Shaping a minibinder for a Bacillales helix bundle face

A lone tyrosine is the only aromatic residue in a mostly helical site lined with leucines and charged side chains. The site belongs to a homeodomain phBC6A51-type domain-containing protein from Bacillales, and the binder is a helical minibinder of 85 residues.

Target sequence, possibly one domain of the protein: MKEKYSILDAKQEKAIIALINEPTITRAARAAGIGETTLYRWLQEEGFNKEYRSVRKQALSQTIARLQTGTTKAAETLEEVMDDKEASSSSRVTASKTVLEMAFKAYELEELASKMDDLEKRLDDSLK

Starting binder: SDDDDDSDDKREELREIFKQLRALHPFLVNLKEPAEIVDEIIEKIKKKDKDTKKLVKKVEKRAEKTDDPIAKQMYKLLLEILELI

The predicted pose of the binder on its target:
């Protein structure tokens, strides 16, 4: 494994992990064994804040990949139950209902996606 | 580290933020509250209103209150957008 070159010291790296895993700055500071004031100050520093956001986004990417894989497995399971004439009628109805509910939710999802596209375009234009 | 590089860095960061927002949003339980926040950010930009303090606090409170882990992550990403405005 290639050693990562970091501009942060070991305490700061521990604090970033705590910030990702804890719901509040107070708890993150306690978990990292540092003062809350120190952690607030670090979050205002460009280098620490940028590294924190980078690590958080990497962790989120792993979560997204697992969700996408789980979605594929869930869809396969629903299809198998819907097609299985040996499954209980109630299981087949529940699987069918779940598929229909997801299809009807698509309109709300497209509306939010459209809003996000509009926001991204406006932000990109404002950076010119 | 100079002014020219700051705009390119922000565009790359925004691209990643929106990539993650798009990937997460299909898993939301409640679409209305995150959509409201997106609308409020859009209005800030349209009006060139850089005073984001109240909206930041609103989003922080929603991120703390929600039981939906997908919404919690999306609110954190929206807070990063507000920091770039």

Nothing here is measured in a laboratory; all structures and binding effects are computed predictions. Each mutant carries one or two swaps in the binder and is compared with the current lead, the best design up to that point.

Should H25S go into the next round? The binder's H25, in helix 1, packs against the target's L109, L112 and M116 and hydrogen-bonds to the L109 backbone. The swap is optional, as predicted binding seems unaffected, and the starting design stays. Serine only grazes those residues, suggesting that the histidine contributes little overall.

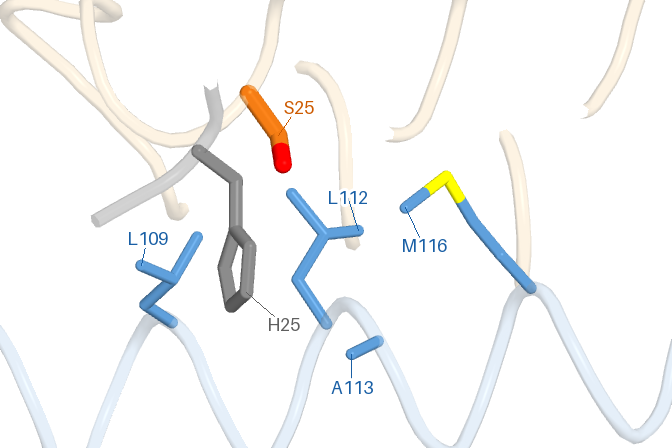
H25S beside the target's L109, L112 and M116, with the old side chain gray, the new one orange and target residues blue. Only one of the repeated predictions is pictured each time, with dashes for its possible hydrogen bonds; the discussion ignores those that don't recur across predictions.

What do A35W and V38W together do to binding? Both helix 2 residues rest on the target's K115, and V38 also meets its L119. Predicted binding becomes weaker, so the pair is dropped. W35 reaches the target's L112 and W38 adds its M116, but the binder's H25 and L28 lose their hydrogen bonds to the target. The bulky rings probably disturb the neighboring fit.

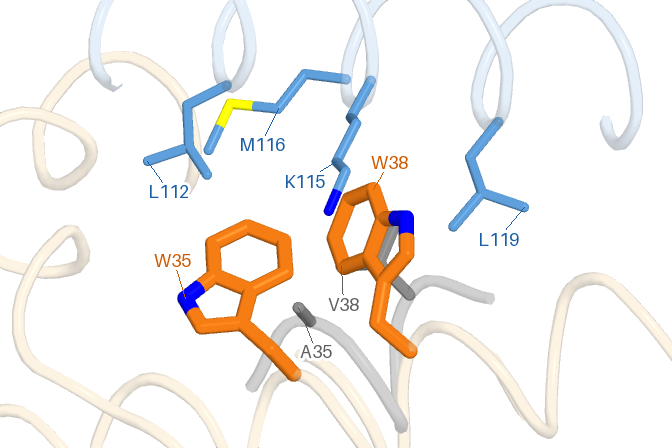
A35W and V38W with the target's L112, K115, M116 and L119.

Do F27N and E83Q give better affinity than the current lead has? The binder's F27 lies against the target's L67, while E83 has no lasting partner. No, predicted affinity is about equal, and neither swap is kept. Neither new residue holds a steady contact, and helix 1 loses some packing on the target's L60 and I64. The contacts do not explain why this costs so little.

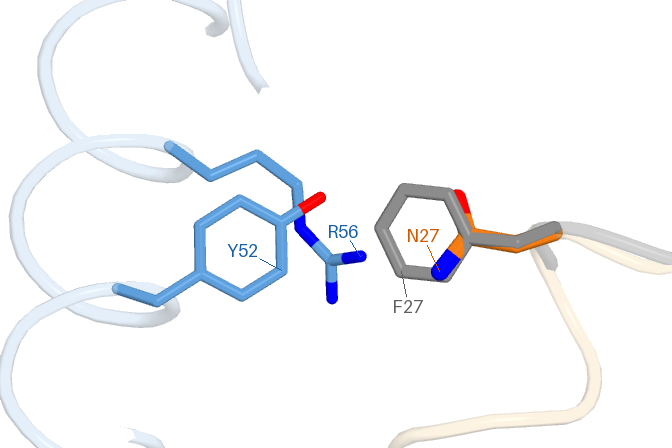
F27N near the target's Y52 and R56, with the old binder laid onto the new pose.

What's the binding verdict on F27Y? This replaces the same phenylalanine, which ends helix 1 against the target's L67. The prediction is favorable, with stronger binding, and the mutant becomes the current lead. Tyrosine keeps that packing, while the binder's E64 gains a hydrogen bond to the target's T24 and the binder's L77 meets the target's R56. The hydroxyl has no evident partner, so the benefit may come from a shift in seating.

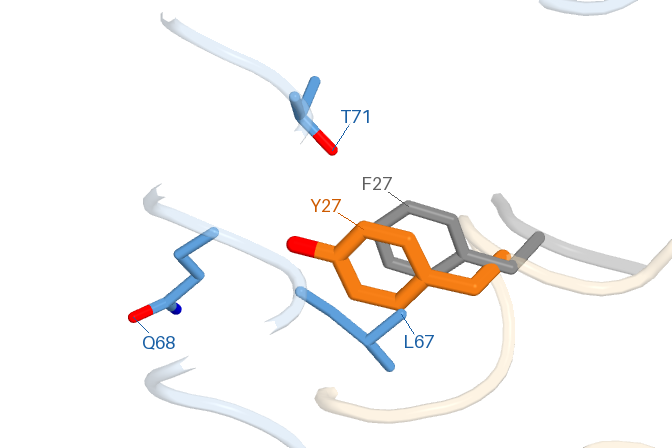
F27Y with the target's L67, Q68 and T71.

Should E13I and L31Y be carried forward? The binder's E13 packs on the target's R53, and L31, in helix 2, on the target's K105, E108 and L109. Yes, they are predicted to boost binding, and both join the current lead. I13 still leans on R53, while Y31 meets the target's E108 and L112 and hydrogen-bonds to its E111. A ring with a polar tip plausibly suits this mix of leucine and glutamate, though either swap could be responsible.

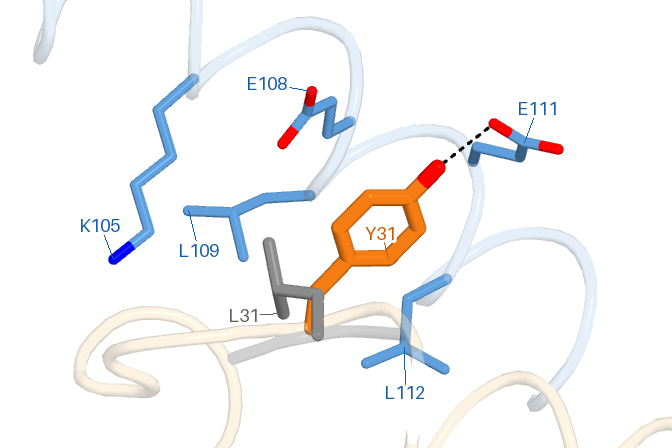
L31Y among the target's K105, E108, L109, E111 and L112.

What consequence do L14I and E80N have for binding? The binder's L14 touches the target's L123, and E80, in helix 4, makes a hydrogen bond to the target's Y52 and a salt bridge with its R56. Binding is predicted to weaken, and both are discarded. I14 still reaches L123, but the shorter, neutral N80 loses its partners, and helix 1 lets go of the target's R53. The missing charge pair is a likely cause, though it is not tested alone.

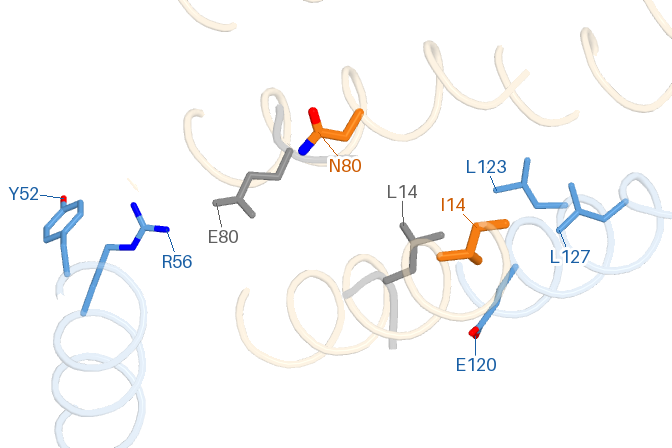
L14I and E80N with the target's Y52, R56, E120, L123 and L127.

Do K19A and H25A improve on the current lead's affinity? The binder's K19 has no steady target contact, and H25 still sits against the target's L109, L112 and M116. Yes, modelled affinity is better, and both swaps stay. Neither alanine makes much contact, but the binder's P26 now settles on L109. Alanine favors helices and may make room for the proline, although the two swaps cannot be credited separately.

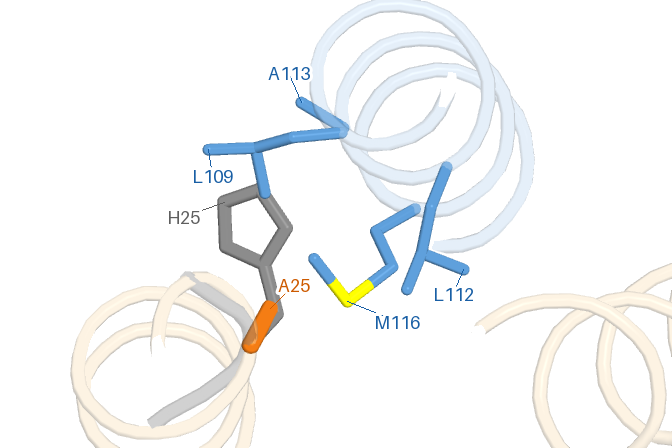
H25A facing the target's L109, L112, A113 and M116.

How do Y31L and E80Q fare? The binder's Y31 now spans the target's K105, E108, L109 and L112, while E80 holds the target's Y52 and R56. The verdict is unfavorable, with much weaker predicted binding, and the current lead stands. Leucine gives up L112, and glutamine hydrogen-bonds to both Y52 and R56 but cannot form a salt bridge. The lost ring, the lost charge or both may be to blame.

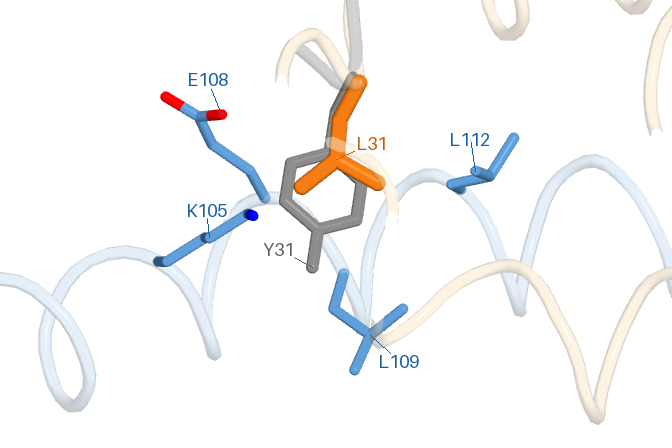
Y31L with the target's K105, E108, L109 and L112.

Do P26G and E80R belong in the next round? The binder's P26 rests on the target's L109, and E80 pairs with the target's Y52 and R56. No, they are predicted to undermine binding severely. Glycine hardly reaches L109, and R80 finds no stable partner. Putting a positive charge near R56 probably repels it, while glycine may loosen the end of helix 1.

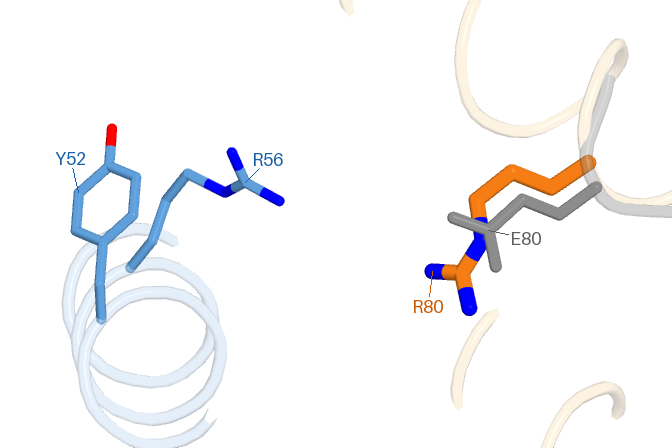
E80R with the target's Y52 and R56.

What happens to binding with F18Y and L21M? In helix 1, F18 packs against the target's M116, L119, E120 and L123, and L21 also touches M116. Predicted binding is essentially unchanged, so neither is adopted. Y18 hydrogen-bonds to the target's D117 but leaves both leucines, and M21 only brushes M116. The polar gain may roughly offset the lost hydrophobic packing.

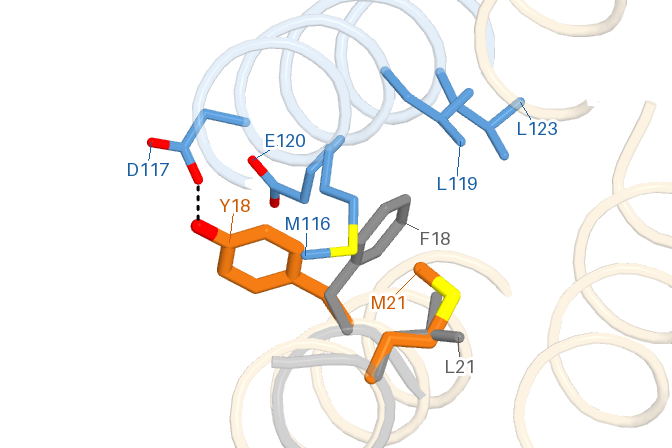
F18Y and L21M with the target's M116, D117, L119, E120 and L123.

Does F18Y paired with D39W offer better affinity? The binder's F18 covers the patch around the target's L119, and D39, in helix 2, forms a salt bridge with the target's K115. No, predicted affinity is far poorer, and the mutant is set aside. W39 scarcely touches K115, while Y18 now hydrogen-bonds to the target's backbone at L119 and E120. Since F18Y was tolerated in the previous pairing, suspicion falls on the lost salt bridge, though the tyrosine also sits differently here.

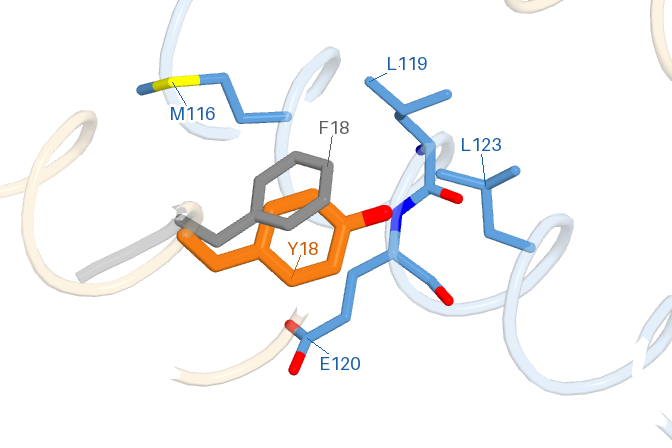
F18Y with the target's M116, L119, E120 and L123.

What's the verdict on Q20L with K72M? The binder's Q20 hydrogen-bonds to the target's R56 and packs on its L60, while K72, in helix 4, touches the target's P23. It is favorable: predicted binding is stronger, and this becomes the current lead. L20 and M72 keep the packing, and nonpolar side chains plausibly match leucine and proline better. The binder's Q73 also gains a hydrogen bond to the target's I20 backbone, and the binder's K76 meets the target's E22.

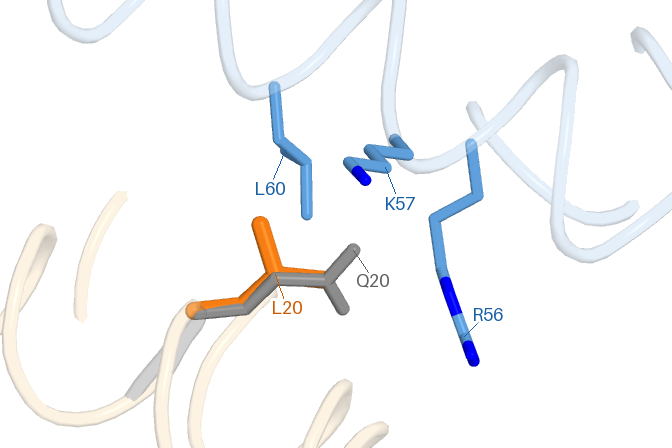
Q20L beside the target's R56, K57 and L60.

Should Y31H be taken forward? The binder's tyrosine lies across the target's K105, E108, L109 and L112. It is optional, since predicted binding seems unaffected, and Y31 is retained. Histidine loses K105 but keeps the rest, including L112, which leucine at this position misses. A flat ring that reaches L112 may be what counts.

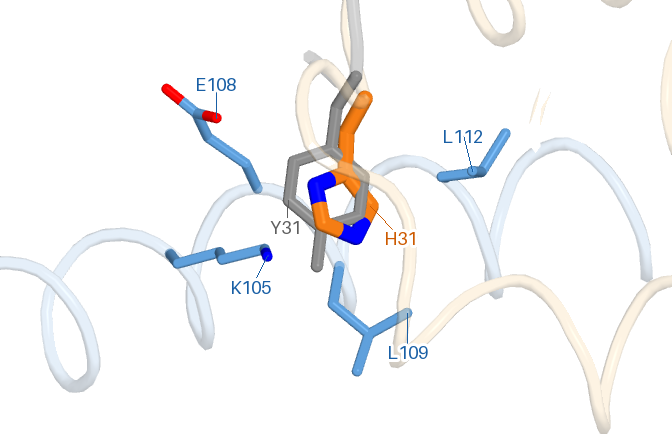
Y31H with the target's K105, E108, L109 and L112.

What consequence do E16V and E64K have? The binder's E16 forms a salt bridge with the target's R53, and E64, in helix 3, lies against the target's P23 and T24. Predicted binding becomes far weaker, and both are rejected. No reliable pose emerges, so the new contacts are unknown. Valine cannot pair with R53, and lysine might be repelled by the target's nearby R27, but these are conjectures.

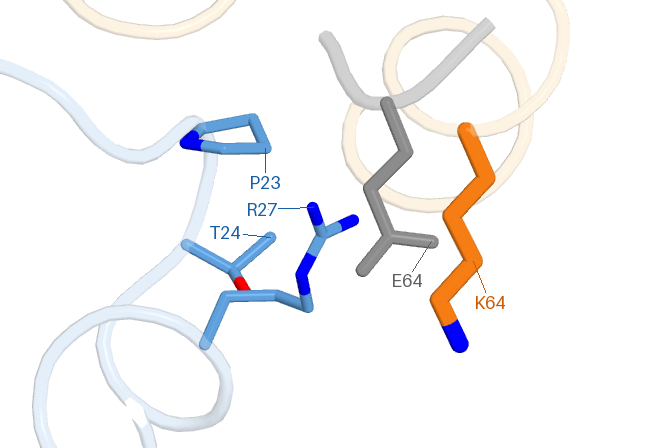
E64K near the target's P23, T24 and R27, with the mutant laid onto the earlier design's pose.

Do L14Q and A25S give this binder better affinity? The binder's L14 packs on the target's L123, while A25 just skims the target's L109, L112 and M116. No, computed affinity is much poorer, and the current lead remains. Q14 keeps L123 and hydrogen-bonds to the target's E120 backbone, yet helix 1 loses the target's R53 and L60. Serine was tolerated at position 25 earlier, so a polar group at position 14 is the likelier problem, though serine may also undo any benefit from alanine.

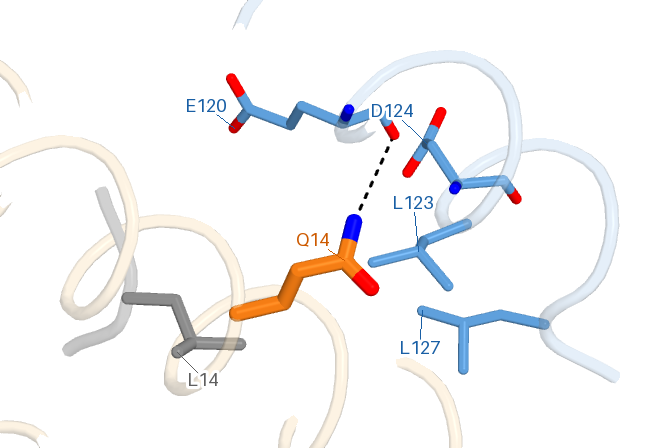
L14Q with the target's E120, L123, D124 and L127.

Where do R15M and L24K leave binding? The binder's R15 makes only glancing contact with the target's E120, and L24 packs on the target's I64. The prediction is strongly unfavorable, with far weaker binding, so neither is kept. The model cannot place this mutant with confidence. Burying a lysine against the target's hydrophobic L60, I64 and L67 would plausibly be costly, but R15M cannot be cleared.

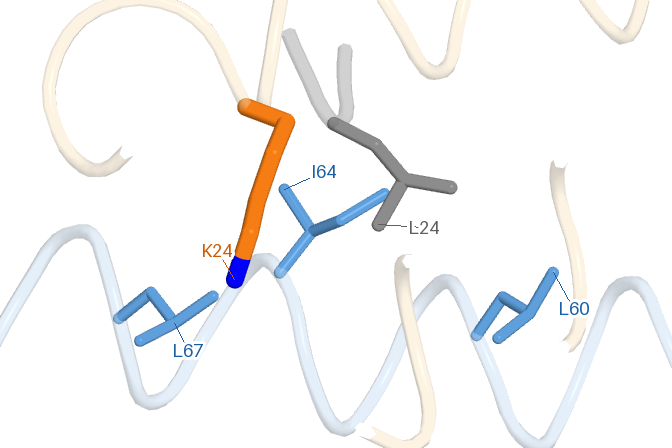
L24K near the target's L60, I64 and L67, with the mutant laid onto the earlier design's pose.

Does V38I merit a place in the next round? The binder's V38 sits against the target's K115 and L119. It is optional, with no real change in predicted binding, and valine stays. Isoleucine touches the same residues, so there seems to be room for an extra carbon but no reward for it.

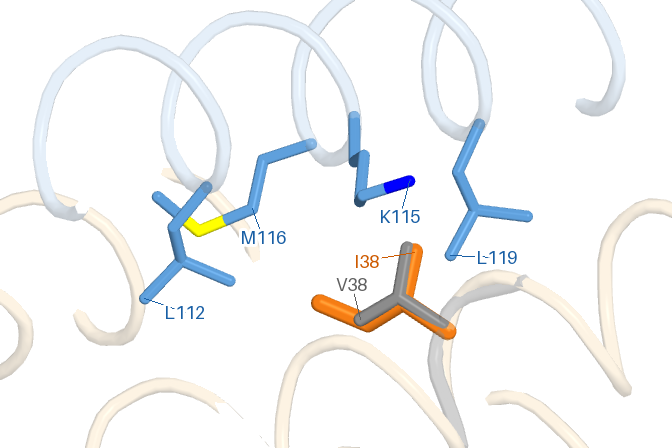
V38I with the target's L112, K115, M116 and L119.

The best design overall is the lead established by Q20L and K72M, which also carries E13I, K19A, H25A, F27Y and L31Y. It is predicted to bind far better than the starting design, with a confidently modelled interface.

Final binder: SDDDDDSDDKREILREIFALLRALAPYLVNYKEPAEIVDEIIEKIKKKDKDTKKLVKKVEKRAEKTDDPIAMQMYKLLLEILELI

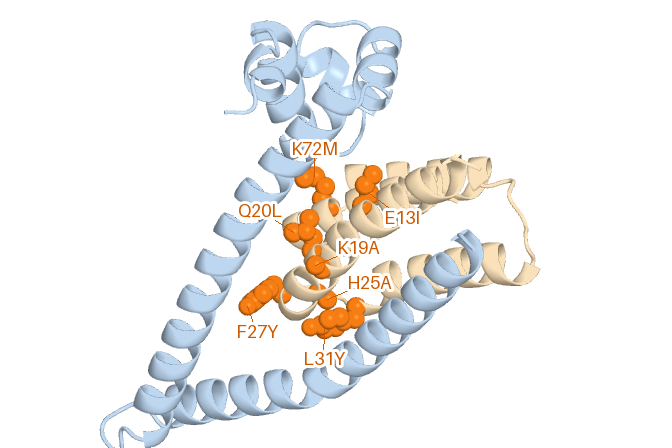
The whole final complex, with the target pale blue, the binder pale orange and side chains that differ from the start as orange spheres.

What does this target want from a binder? The predictions favor nonpolar cover for its hydrophobic stretches. The binder's L14, F18, L21, V38, I41, I42 and I45 line the target's M116, L119 and L123, while the binder's L20, L24 and Y27 cover the target's L60, I64 and L67. They also favor a ring at binder position 31, a small residue at 25 beside P26, and methionine at 72 against the target's P23, although much of that evidence comes from paired swaps.

Around this packing, the models favor acidic binder residues opposite the target's positive charges: E80 for R56, E16 for R53 and D39 for K115. Every mutant that replaces one of these is predicted to bind more weakly, though each carries a second swap. The predictions also argue against paired tryptophans at binder positions 35 and 38, polar or charged side chains at 14 and 24, and positive charges at 64 and 80.